The binder covers a mostly helical patch of its target, a barstar (barnase inhibitor) domain-containing protein from Pseudomonadota. Acidic side chains, an arginine and exposed hydrophobic groups share this surface, with loops along its edge. The binder is a nanobody, and the structures and binding effects described here all come from computation, not from laboratory measurement.

Target sequence: MKIITLSIDFKEINNAAGFHDKFKQLFGFPDFYGNNFHAFIDCLTSLRIPEEGMTSINIKQNEYILLEVNNINQLPDNLKHDFLLSIQEVNSRSILFGEKASILLLLCKS

Starting nanobody: QVQLQESGGGLVQAGGSLRLSCAASGNSLSSYEMGWYRQAPGKEREFVAAILRGGRAGYADSVKGRFTISRDNAKNTVYLQMNSLKPEDTAVYYCASYFGGYWGQGTQVTVSS

Here is the predicted structure of the unmutated complex.
């Protein structure tokens, strides 16, 4: 089991547009990324399926993303809710398509 | 903008088969994961099947082995082949593009006992 660590700090993110822009940059979503949580889930579901072309960061079968999430309480409540449920959905959908859960959250204060 | 139109619904006896189609206009489906969802009266919309851009498919447990999702990107169309239909499959079936957040208007499937 190998961990690929990424980090995000929500002190710098105060609206949905900023949230989606930051994740698009962090994971390398396509230029046509729709800036909504449905698109967010779709892109991240393919982390182990590079032929889908939905991220520039990909992981192997024995690898997981450890996403260090700093200052989650700084997100507006609706955005925080949607983010957490979206990660749950990403992991469920990775399994649906024959892979394993791919994203581990580490909640931190920075 | 993508517009999605389902067709192929109808009334069928239990044990029968139907093939649903979802035609897209306004943009190509080749960039999208596509899926089928259904909603029975008085229930929440539930996942049925999904297919990735490269053709890998996943199914809800309740339909696995009976339903098959497929796509024909040249025809800009997604299909749901439904075999061994049960009364519990009665619902409005929606085609969706999860990435773009687009939904069709739905097609009614009614399975009589």
């Amino acid at each position: 089991m190998k961990i690929i660590t990424l980090s995000i700090d929500f002190k710098e993110i105060n609206n949905a547009a900023g949230f989606h822009d930051k994740f698009k940059q962090l994971f390398g979503f396509p230029d046509f990324y729709g800036n909504n949580f449905h698109a967010f889930i779709d892109c991240l579901t393919s982390l182990r399926i590079p032929e889908e072309g939905m991220t520039s960061i990909n992981i192997k079968q024995n690898e997981y993303i450890l996403l260090e999430v700093n200052n989650i309480n700084q997100l507006p409540d609706n955005l925080k809710h949607d983010f957490l449920l979206s990660i749950q959905e990403v992991n469920s959908r990775s399994i649906l398509f024959g892979e394993k859960a791919s994203i581990l959250l580490l909640l931190c204060k920075s | 903008q993508v517009q999605l139109q389902e067709s192929g619904g109808g009334l069928v006896q239990a044990g029968g088969s139907l093939r649903l189609s979802c035609a897209a206009s306004g943009n190509s489906l080749s960039s999208y994961e596509m899926g089928w969802y259904r909603q029975a009266p008085g229930k929440e919309r539930e996942f049925v099947a999904a297919i990735l851009r490269g053709g890998r498919a996943g199914y809800a447990d309740s339909v696995k082995g009976r339903f098959t999702i497929s796509r024909d990107n040249a025809k800009n169309t997604v299909y749901l082949q439904m075999n061994s239909l049960k009364p519990e499959d009665t619902a409005v079936y929606y085609c969706a593009s999860y990435f773009g957040g687009y939904w069709g208007q739905g097609t009614q499937v009614t399975v009589s006992s």

Residues are numbered sequentially along each chain, not by an antibody scheme. Every mutation is in the binder. Each design is built on, and compared with, the best one so far, called the working design; at first this is the starting nanobody.

Design 1 makes L52N and R53N in CDR2. L52 rests against the target's E52 and F97, while R53 forms salt bridges with the target's D42 and E52. Would these mutations change how the binder holds the target?

Result: Yes, predicted binding is far weaker, and no reliable bound arrangement emerges. Asparagine is short and neutral, so it probably replaces neither leucine's hydrophobic contact nor arginine's charge. Both mutations are dropped.

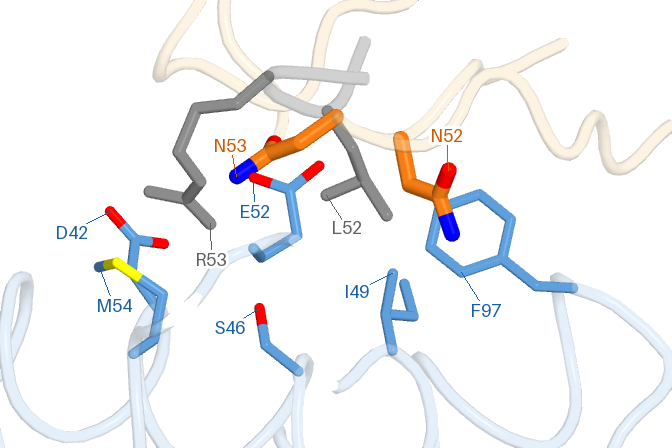
L52N and R53N are shown near the target's D42, E52 and F97, with old side chains gray, new ones orange and target residues blue. Throughout, dashed lines are the polar contacts of just the one model drawn; the text counts only contacts that most of the models share.

Design 2 combines R53K with F99M in CDR3. R53 pairs with the target's D42 and E52, and F99 lies against its F32, A39, D42 and M54. Should this variant bind worse than the working design?

Result: Yes, far worse in the prediction, which cannot place the binder with certainty. Lysine keeps the charge and methionine stays hydrophobic, so the shape of arginine's tip, the aromatic ring or both may matter. The working design stands.

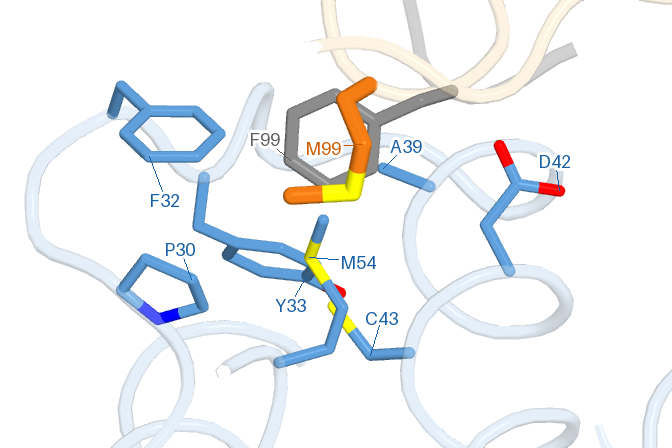
F99M is shown with the target's F32, A39, D42 and M54.

Design 3 makes R56F in CDR2 and Y98F in CDR3. R56 contacts the target's I49 and F97, hydrogen bonds to the F97 backbone and forms a salt bridge with E99. Y98 touches the target's H38, I41 and R93. What is the impact on the bound state?

Result: The modelled bound state is greatly destabilised, and its geometry is uncertain. Phenylalanine cannot make arginine's polar contacts, a plausible cause, though the loss of tyrosine's hydroxyl may contribute. Neither mutation is kept.

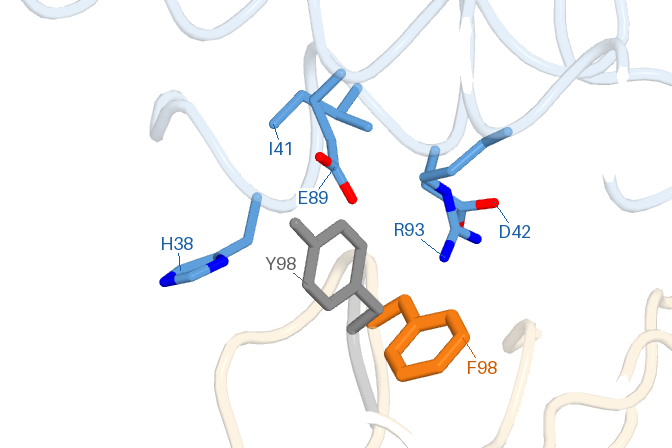
Y98F, laid onto the earlier design's pose, is shown with the target's H38, I41 and R93.

Design 4 makes G58A and Y59V in CDR2. G58 only grazes the target's L96 and F97, and Y59 grazes L96. Would the binder bind any differently?

Result: Yes, it is predicted to bind far more weakly, so the pair is discarded. A58 now sits against the target's L96 and F97, and V59 still skims L96, but the binder's Y98 loses the target's H38 and I41. The added methyl group may shift the binder, although the effect of V59 cannot be separated out.

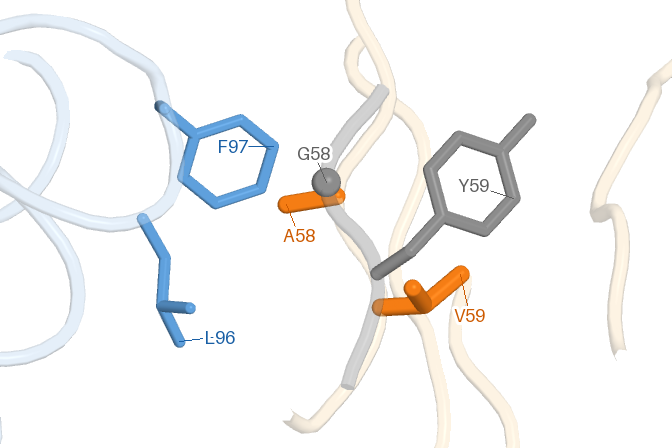
G58A and Y59V are shown beside the target's L96 and F97.

Design 5 pairs S31F in CDR1 with Y59R. S31 has no lasting contact with the target, and Y59 just brushes the target's L96. Is this variant likely to bind worse than the working design?

Result: No, it is predicted to bind better, and it becomes the working design with both mutations. F31 finds no lasting contact, R59 only brushes L96, and the binder's Y98 loses the target's I41. These contacts do not explain the gain, and neither mutation can be credited alone.

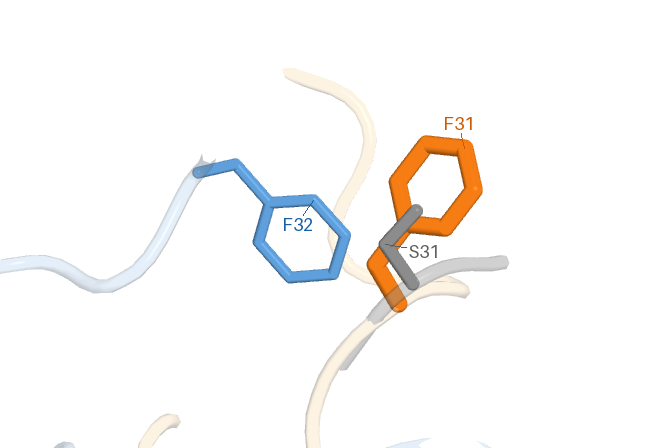
S31F is shown with the target's F32.

Design 6 makes A57V and R59W in CDR2. A57 lightly touches the target's L96 and F97, and R59 lightly touches L96. How does the bound state respond?

Result: It is predicted to be destabilised, and the working design is unchanged. V57 and W59 make the same faint contacts as before, so the added hydrophobic bulk finds no new grip. The contacts leave the decline itself unexplained.

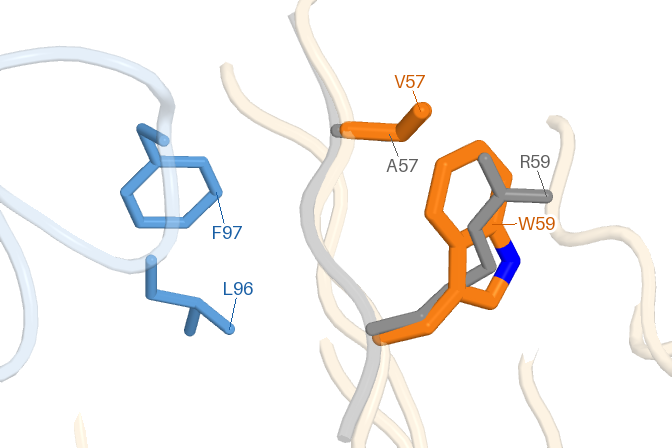
A57V and R59W are shown near the target's L96 and F97.

Design 7 makes A50P and R59H. A50, at the start of CDR2, sits against the target's F97, while R59 skims its L96. Would this pair alter binding?

Result: Yes, computed binding is much weaker, with no dependable placement of the binder. Proline removes a backbone hydrogen bond donor and may distort the strand leading into CDR2, while histidine gives up most of the charge at 59. Both are set aside.

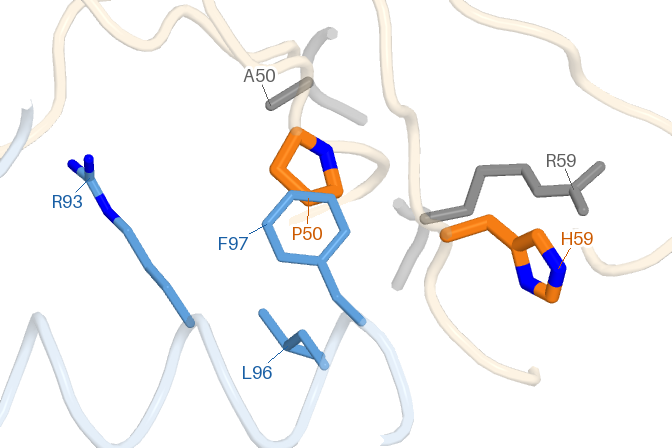
A50P and R59H are shown with the target's R93, L96 and F97.

Design 8 combines A57T with G101S in CDR3. A57 grazes the target's L96 and F97, and G101 has no persistent target contact. Should we expect worse binding than from the working design?

Result: Yes, far worse, and the model settles on no trustworthy complex. The old contacts offer little explanation. A branched side chain at 57, as with valine earlier, or the loss of a flexible glycine could disturb loop shape. Neither is carried forward.

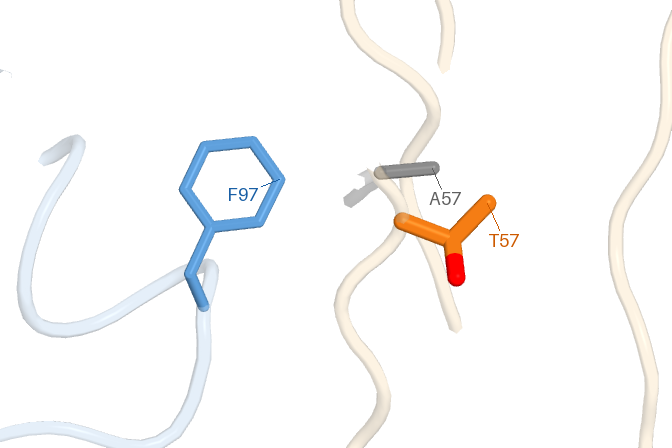
A57T is shown beside the target's F97.

Design 9 makes G58L in CDR2 and G100N in CDR3. G58 lies at the fringe of the target's L96 and F97, while G100 makes no regular contact. What happens to the bound state?

Result: It is strongly destabilised in the prediction, with no clear docking position, and the pair is dropped. Together with G58A, this suggests little room for a side chain at 58, though each comes with a second mutation.

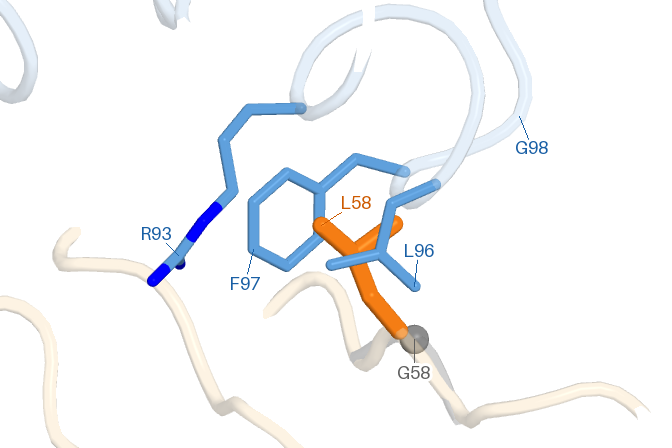
G58L, laid onto the earlier design's pose, is shown with the target's R93, L96 and F97.

Design 10 makes L52R and Y98T. L52 rests on the target's E52 and F97, and Y98 on its H38. Would the binder hold the target any differently?

Result: Yes, more strongly according to the prediction, and this becomes the working design. R52 forms salt bridges with the target's D42 and E52, hydrogen bonds to S46 and the D42 backbone, and lies against T45 and F97. A long, positive side chain seems to suit this acidic spot, despite the target's like-charged R93 nearby.

T98 only brushes that R93. The binder's R53 and G54 lose their backbone hydrogen bonds with the target's E52, and R53 leaves the target's M54. The new R52 network probably outweighs these losses, but the gain belongs to the pair of mutations.

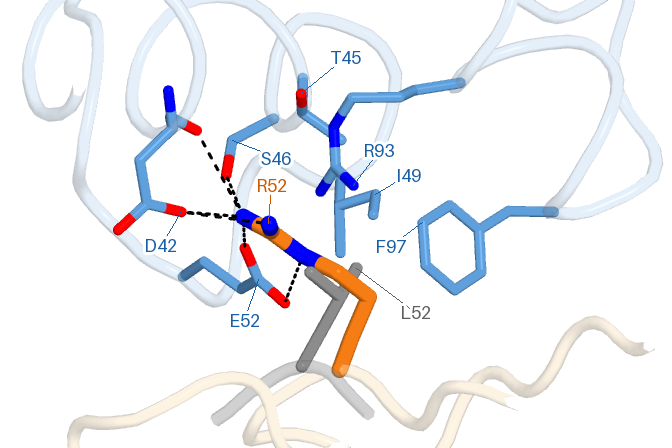
L52R is shown among the target's D42, T45, S46, E52, R93 and F97.

Design 11 makes A50W and R52D. A50 contacts the target's F97, and R52 bridges its D42 and E52. Should this variant bind worse than the working design?

Result: Yes, far worse by computation, and how it would sit is unresolved. Aspartate would bring negative charge to an acidic site, and tryptophan may not fit where alanine does. Both are discarded.

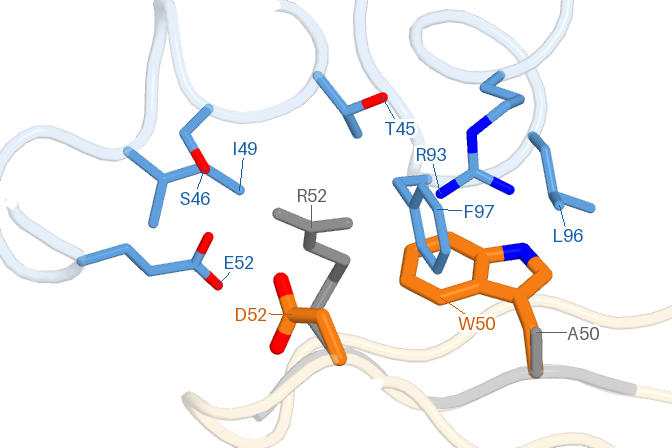
A50W and R52D, laid onto the earlier design's pose, are shown with the target's E52, R93, L96 and F97.

Design 12 makes R52H and G54L in CDR2. R52 holds the target's D42, S46 and E52, while G54 is only just in reach of E52. How is the bound state affected?

Result: It is predicted to be greatly destabilised, without a credible binding geometry. Histidine is shorter than arginine and mostly neutral, so it probably cannot span both acids, and leucine may strain the loop. The working design stays.

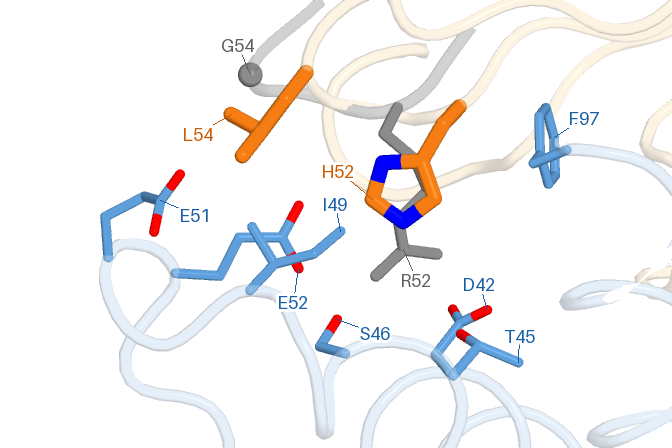
R52H and G54L are shown near the target's D42, S46, E52 and F97.

Design 13 makes R52K and R56K. R52 pairs with the target's D42 and E52, while R56 touches its I49 and pairs with its E99. Would lysines change the binding?

Result: Yes, predicted binding is far weaker, and they are not kept. K56 retains the target's I49 and E99 and adds F97. K52 hydrogen bonds to the target's T45 and touches I49, E52 and F97, but loses the salt bridges and the bond to S46. The binder's R53 and G54 regain the contacts lost in design 10, without making up the difference. This points to position 52, where arginine's broad, forked tip seems to offer more than charge alone.

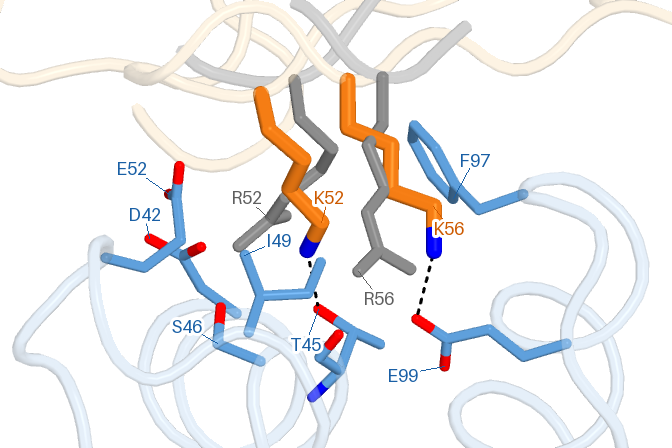
R52K and R56K are shown with the target's D42, T45, I49, E52, F97 and E99.

Design 14 combines E33M in CDR1 with R52L. E33 forms a salt bridge with the target's R93 and touches F97, though it lies near the like-charged D42. R52 engages the target's D42 and E52. Is worse binding to be expected?

Result: Yes, far worse in the model, which finds no convincing complex. Leucine is workable at 52 in earlier designs, but here both positions lose their salt bridges at once, probably outweighing any relief of repulsion. Both mutations are dropped.

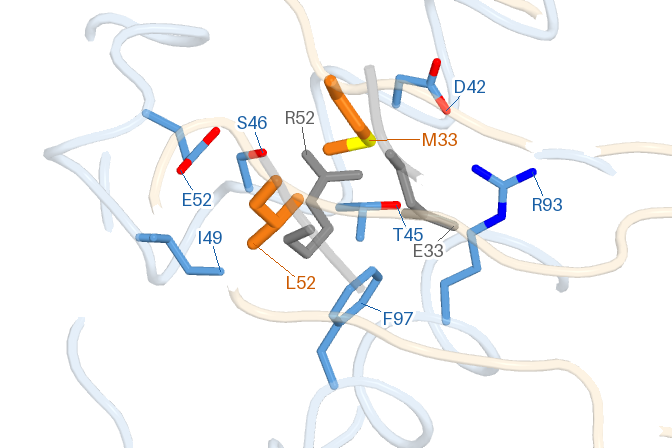
E33M and R52L are shown with the target's D42, E52, R93 and F97.

Design 15 makes A57R and F99I. A57 skims the target's L96 and F97, and in the current working design F99 lies against the target's H38, I41, D42 and R93. What does this do to the bound state?

Result: The computed bound state is much less stable, so neither is kept. R57 only grazes the target's F97, and I99 retains H38, D42 and R93 but loses I41. As with methionine earlier, a smaller, non-aromatic side chain may cover this surface less well, though R57 could share the blame.

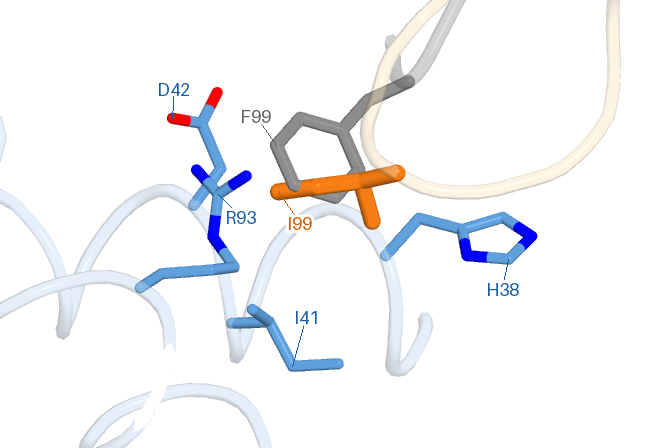
F99I is shown with the target's H38, I41, D42 and R93.

Design 16 makes A50R and T98N. A50 sits against the target's F97, and T98 has only a glancing contact with its R93. Would binding differ from that of the working design?

Result: Yes, it is predicted to be far weaker, with the binder's position left in doubt, and the pair is discarded. Arginine may crowd the target's F97 and be repelled by its R93. With the proline and tryptophan variants, this suggests a tight fit at 50, though none is tested alone.

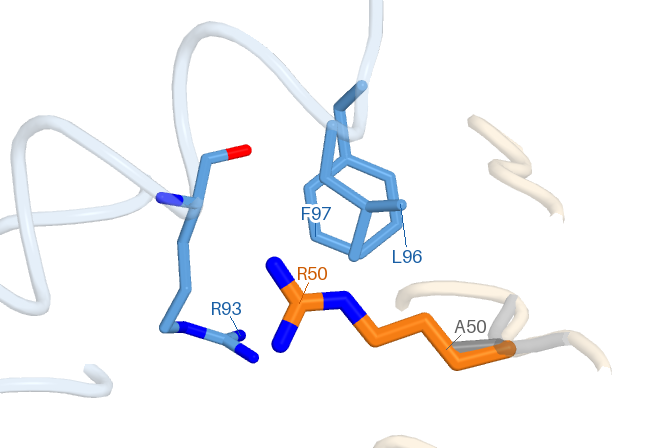
A50R, laid onto the earlier design's pose, is shown with the target's R93, L96 and F97.

The best design overall is design 10, which carries S31F, L52R, Y59R and Y98T. It is predicted to bind far better than the starting nanobody, and its interface is modelled with confidence.

Final nanobody: QVQLQESGGGLVQAGGSLRLSCAASGNSLSFYEMGWYRQAPGKEREFVAAIRRGGRAGRADSVKGRFTISRDNAKNTVYLQMNSLKPEDTAVYYCASTFGGYWGQGTQVTVSS

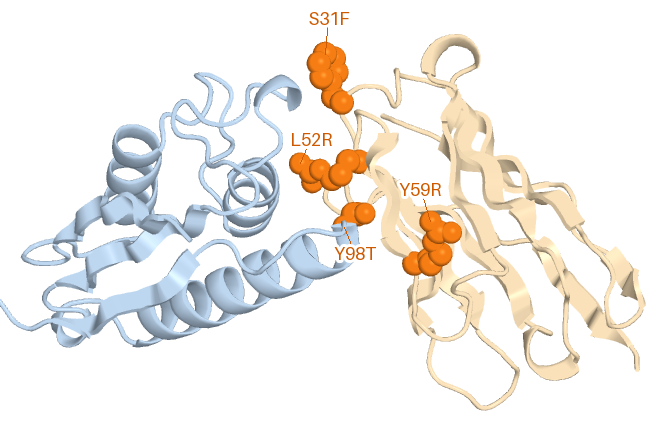
The whole final complex is shown with the target pale blue, the binder pale orange and the side chains that differ from the start as orange spheres.

The predictions favor a binder that matches this target's charges and fits closely around its hydrophobic groups. Arginines at binder positions 52 and 53 meet the target's D42 and E52, R56 reaches the target's E99, and the binder's E33 answers the target's R93. The binder's framework F47 covers the target's L96, a small A50 sits against its F97, and an aromatic F99 covers its H38 and I41. The binder's F31, R59 and T98 belong to the improved designs but have no clear contact role.

Because the mutations come in pairs, advice on single positions is an inference. The predictions argue against replacing the interface arginines, even with lysine, removing the acid at 33 or the ring at 99, putting proline or bulk at 50, enlarging A57, and adding side chains to the glycines tested in CDR2 and CDR3.